User: What surface of the target does this minibinder cover?

Reply: It covers a mostly helical face of an HPt domain-containing protein from Lachnospiraceae, where nonpolar side chains lie among charged and polar ones. All structures and binding effects here are a model's predictions, plausible guesses rather than measurements.

User: These are the sequences.

Target: MSMVDELKELGANVDEAMQRFMNNAALYEKMLKKLPNMMKGKQVMEAIETGNIDGAIEIAHTLKGVLGNLSITPLYEAYTDIVALLRQNDMEKAKSILENSFPVEEKVAACIEKYQ

Starting binder: DEDEDEDEDARIIQQLLNAYFFGRDGSDFIRFLEESGSPKARRYLRLARAILRDYRDNGRLSARGRRDYEELRELAADVIEEYFDHLASRR

What happens with R to I at position 24 and F to M at position 84 of the binder?

Reply: Predicted binding is about the same, so the start remains the incumbent, the best design so far. In the binder's loop, R24 pairs with target E16 but sits near the like-charged R20. I24 instead lies against target G68, keeps touching Y76 and forms a backbone hydrogen bond to N69. On binder helix 4, M84 covers target M31, N69 and L70 as F84 does.

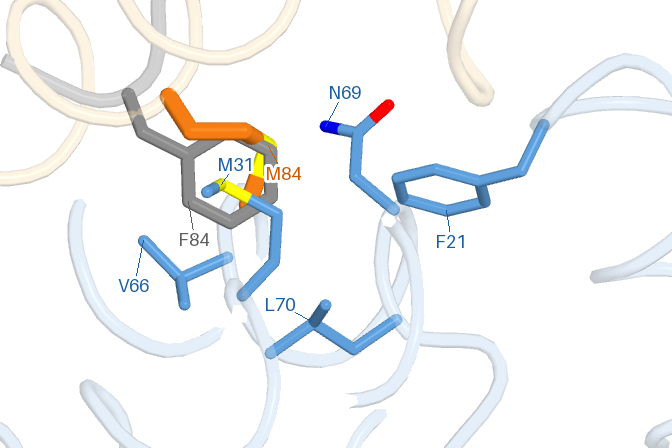
F to M at position 84 near target M31, N69 and L70, with the old side chain gray, the new orange and the target blue. The close-ups each come from a single predicted structure, whose polar contacts are dashed; the text follows the consensus of the predictions, so the two can differ.

User: And Y to V at position 20?

Reply: The predicted effect is neutral, and the incumbent stays. Neither side chain at this helix 1 position makes lasting contact with the target.

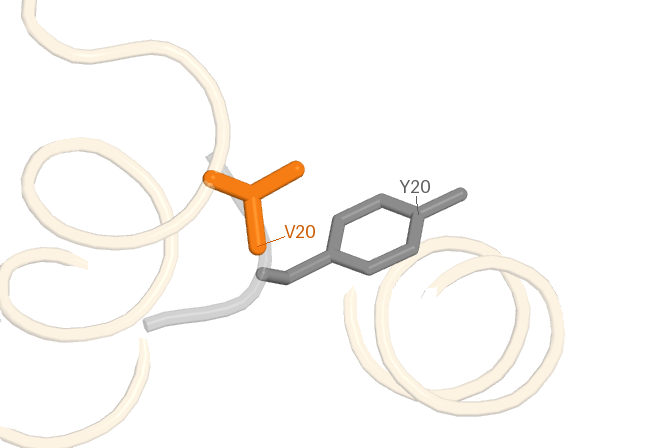
Y to V at position 20, with no target residue near enough to draw.

User: What about N to A at position 18 with R to P at position 24?

Reply: This variant is predicted to bind more tightly and becomes the incumbent. Binder A18 keeps the helix 1 contact with target Q19. P24 gives up the salt bridge to target E16, escapes the repulsion from R20 and rests on G68 and Y76. Proline may also stiffen the loop, though neither replacement can be credited alone.

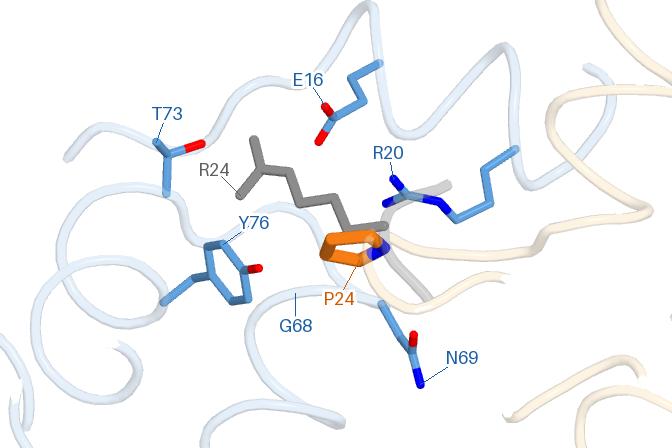
R to P at position 24, near target E16, R20, G68 and Y76.

User: How does F to Y at position 22 fare?

Reply: It is predicted to bind much more weakly, so F stays. The binder's F22 nestles against target R20, F21 and N69, whereas Y22 only grazes R20. The added hydroxyl probably fits poorly in this partly nonpolar spot.

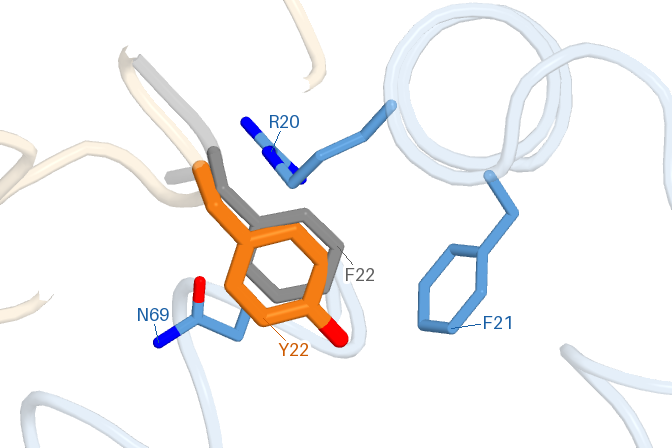
F to Y at position 22, beside target R20, F21 and N69.

User: And F to M at position 22 with L to V at position 72?

Reply: The predicted effect is positive, and both are carried forward. Binder M22 retains the contacts with target R20, F21 and N69 and adds backbone hydrogen bonds to R20 and N69, perhaps because a flexible side chain lets the loop settle. On helix 4, V72 touches the target's own M22, as L72 does. Binder D25 also gains a salt bridge to target K64 and a hydrogen bond to Y76.

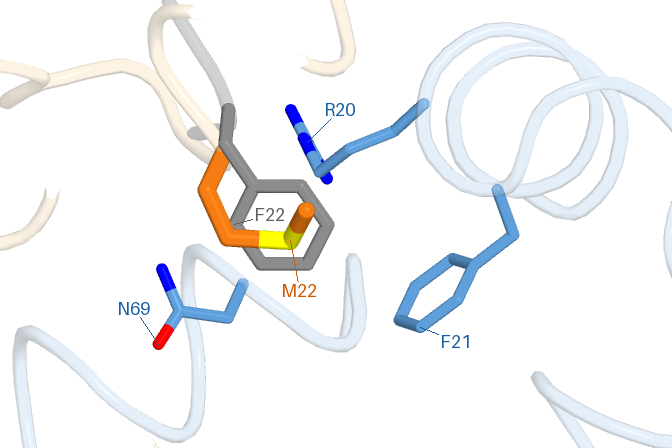
F to M at position 22, beside target R20, F21 and N69.

User: What does Y to E at position 83 do?

Reply: The predicted effect is strongly negative, and it is dropped. Binder Y83, on helix 4, only brushes target N69. E83 hydrogen bonds to that residue, but contacts elsewhere disappear, including binder D25's salt bridge to target K64.

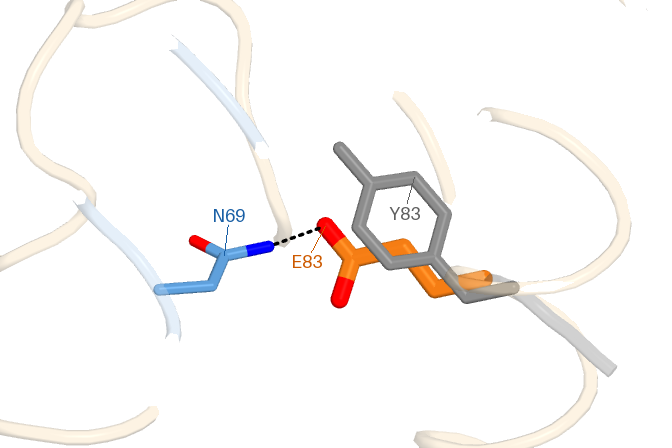
Y to E at position 83, beside target N69.

User: And Y to H at position 83?

Reply: This variant is predicted to bind far more weakly, so Y stays. Binder H83 brushes target N69 just as Y83 does, so direct contact does not explain it. With both replacements, binder Q15 and A18 lose contacts, suggesting that the large ring supports the binder's shape.

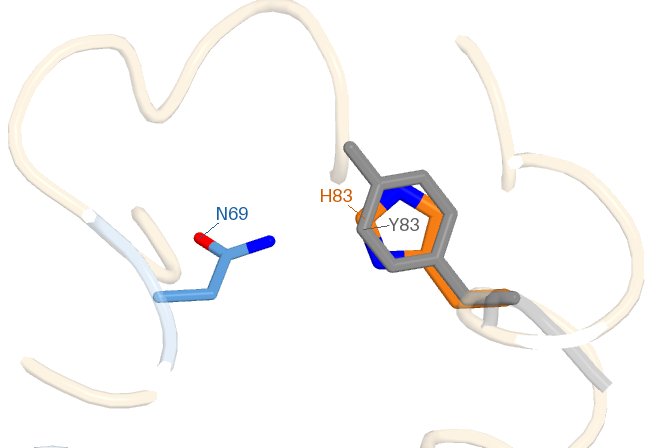
Y to H at position 83, beside target N69.

User: What about M to S at position 22?

Reply: The model predicts much weaker binding, and the incumbent holds. Binder S22 keeps none of methionine's contacts with target R20, F21 and N69. Serine is presumably too small and polar to anchor the loop.

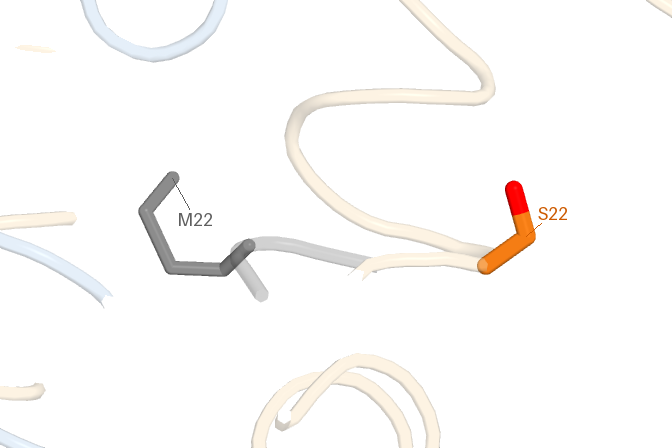
M to S at position 22, with the old binder laid onto the new pose and no target residue near enough to draw.

User: And G to N at position 23 with D to Y at position 25?

Reply: Together they have a large negative predicted effect, and neither is kept. Binder G23 skims the target, while N23 makes a backbone hydrogen bond to target R20. Y25 lies on target G68 and Y76, without aspartate's salt bridge to K64 or hydrogen bond to Y76. Losing either those bonds or glycine's backbone freedom could be responsible.

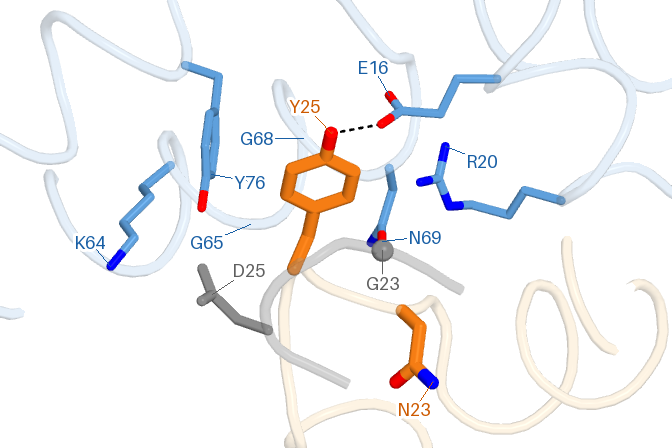
G to N at position 23 and D to Y at position 25, near target R20, K64, G68 and Y76.

User: How about Y to L at position 44 with Y to F at position 69?

Reply: The pair is predicted to bind much more weakly and is discarded. On binder helix 3, L44 loses tyrosine's faint contact with target M22, which F69 on helix 4 still touches. These small differences hardly explain the outcome, although binder Q15 and A18 also lose contacts.

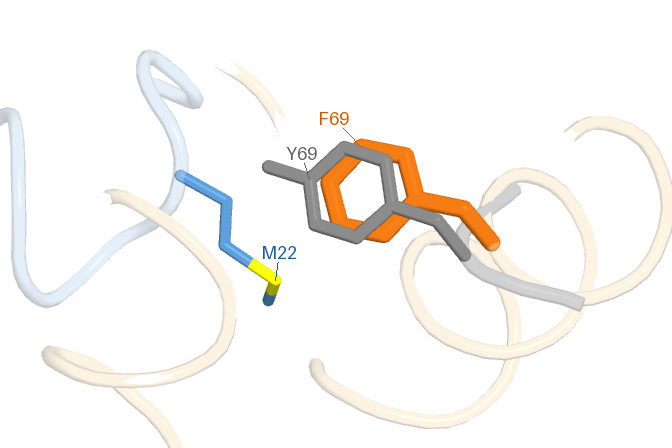
Y to F at position 69, beside target M22.

User: And F to D at position 84 with R to S at position 91?

Reply: The predicted effect is strongly negative, and the incumbent stays. The model cannot place this variant reliably, so its contacts are unknown. Binder F84 covers target M31, K34, N69 and L70, while the terminal R91 sits near the like-charged target K40. Putting a charge on that largely nonpolar patch is the likelier cause, though the replacements are not separated.

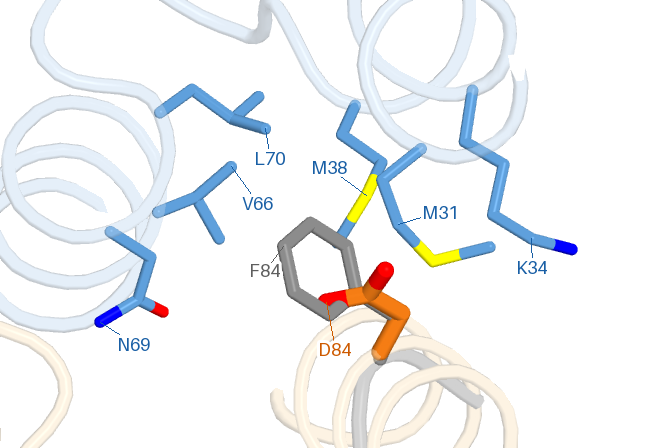
F to D at position 84, with the variant laid onto the earlier design's pose near target M31, K34, N69 and L70.

User: What about Q to D at position 15 with P to R at position 24?

Reply: This variant is predicted to bind more weakly and is set aside. On binder helix 1, D15 hydrogen bonds to target Q19 and N23 but lacks glutamine's packing against Q19 and M22. R24 regains the salt bridge to target E16 along with the repulsion from R20, and binder D25 loses both its bonds. Either replacement may contribute.

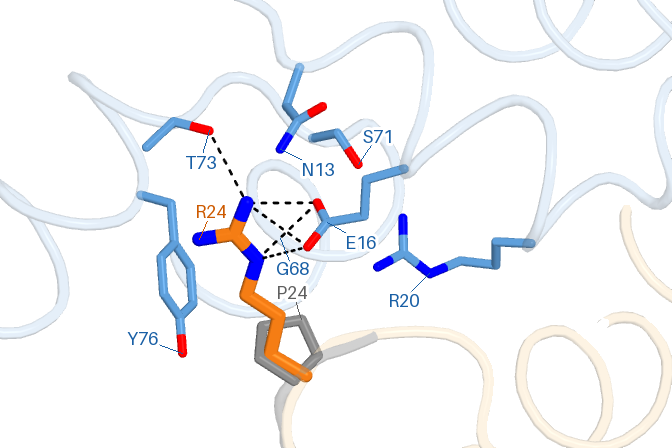
P to R at position 24, near target E16, R20, T73 and Y76.

User: And D to Y at position 85 with R to K at position 90?

Reply: Predicted binding hardly changes, leaving the incumbent in place. On binder helix 4, Y85 gives up a salt bridge to target K34, and K90 loses marginal contacts with target E58 and T62. These interactions appear dispensable.

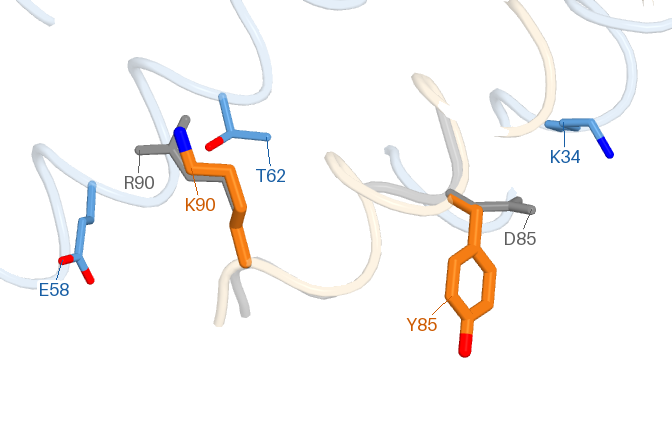
D to Y at position 85 and R to K at position 90, near target K34, E58 and T62.

User: What does M to L at position 22 do?

Reply: It is predicted to bind more tightly, making this variant the incumbent. Binder L22 keeps the packing and backbone hydrogen bond with target N69 but loses methionine's contacts with R20 and F21. The contacts do not explain the gain; possibly leucine, being less flexible, costs less to hold still.

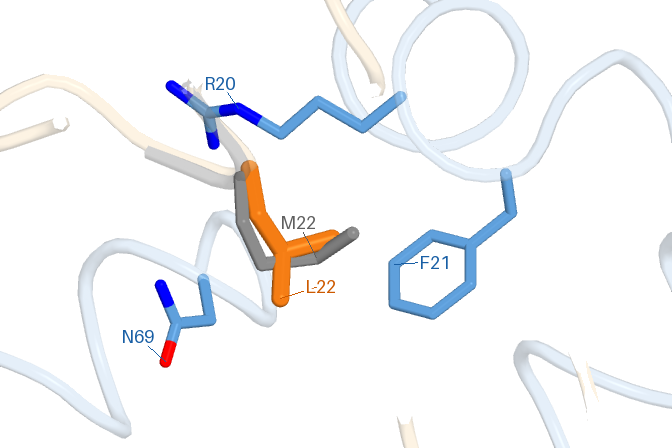
M to L at position 22, beside target R20, F21 and N69.

User: And A to H at position 19?

Reply: The predicted effect is large and negative, so A stays. Both side chains on binder helix 1 touch target M22, but with histidine, binder Q15 and L22 lose their hydrogen bonds to target N23 and N69, and the loop's contacts rearrange. The ring probably crowds a close fit.

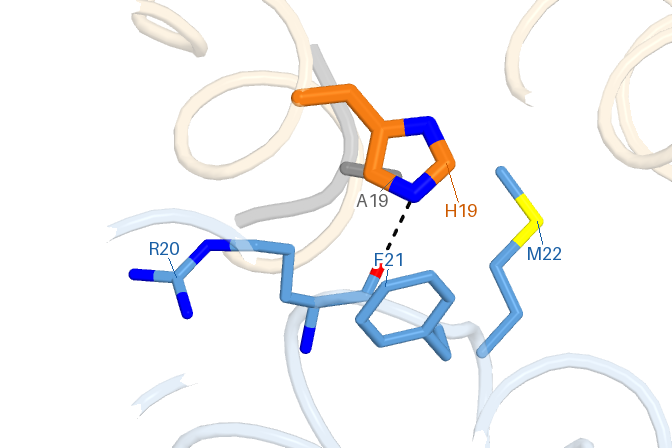
A to H at position 19, beside target R20, F21 and M22.

User: What about Q to M at position 15 with A to P at position 77?

Reply: The variant is predicted to bind about as tightly, and neither replacement is kept. Binder M15 still lies against target Q19 and M22, without the hydrogen bond to N23. On helix 4, P77 touches target L27 as alanine does. The preserved packing may be enough.

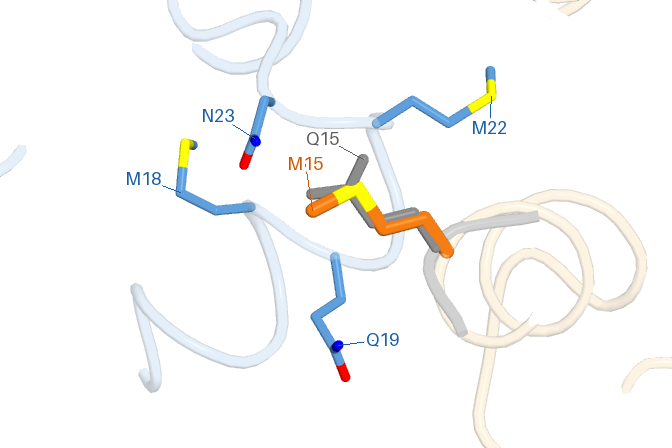
Q to M at position 15, near target Q19, M22 and N23.

User: Which design is best overall?

Reply: The best has N to A at position 18, F to L at position 22, R to P at position 24 and L to V at position 72. It is predicted to bind far more tightly than the start, with a confidently modelled interface.

Final binder: DEDEDEDEDARIIQQLLAAYFLGPDGSDFIRFLEESGSPKARRYLRLARAILRDYRDNGRLSARGRRDYEEVRELAADVIEEYFDHLASRR

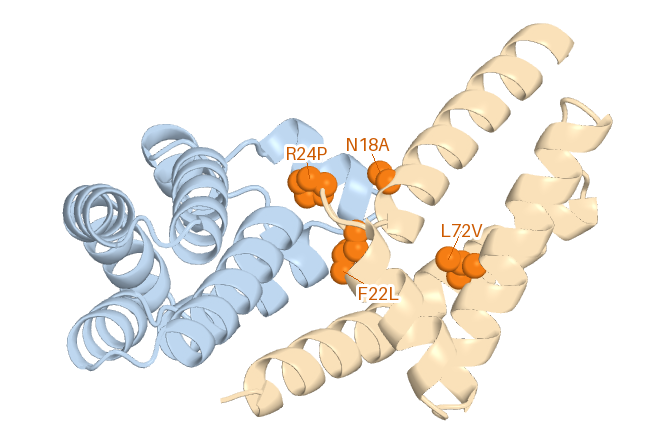
The final complex, with the target pale blue, the binder pale orange and the side chains that differ from the start as orange spheres.

User: What does this target want from a binder?

Reply: The predictions favor a medium-sized nonpolar side chain at binder position 22, best of all leucine, against target N69. They favor the loop with G23, P24 on target G68 and Y76, and D25 paired with K64, though these are only changed in pairs of replacements.

Around target M22, they favor a small A19, with Y69 and V72 packing alongside and Q or M at position 15. Helix 4 needs a sizeable nonpolar residue at position 84, F or M, over target M31 and L70, and Y83 despite its slight contact. Binder I80 on target F21 and M31, L87 on V66, and E81 paired with K30 and K34 complete the interface but are untested.

The predictions argue against S or Y at binder position 22, H at 19, and E or H at 83, and less certainly against D at 84 and R at 24. An added hydrogen bond is a poor trade when the surrounding fit is disturbed.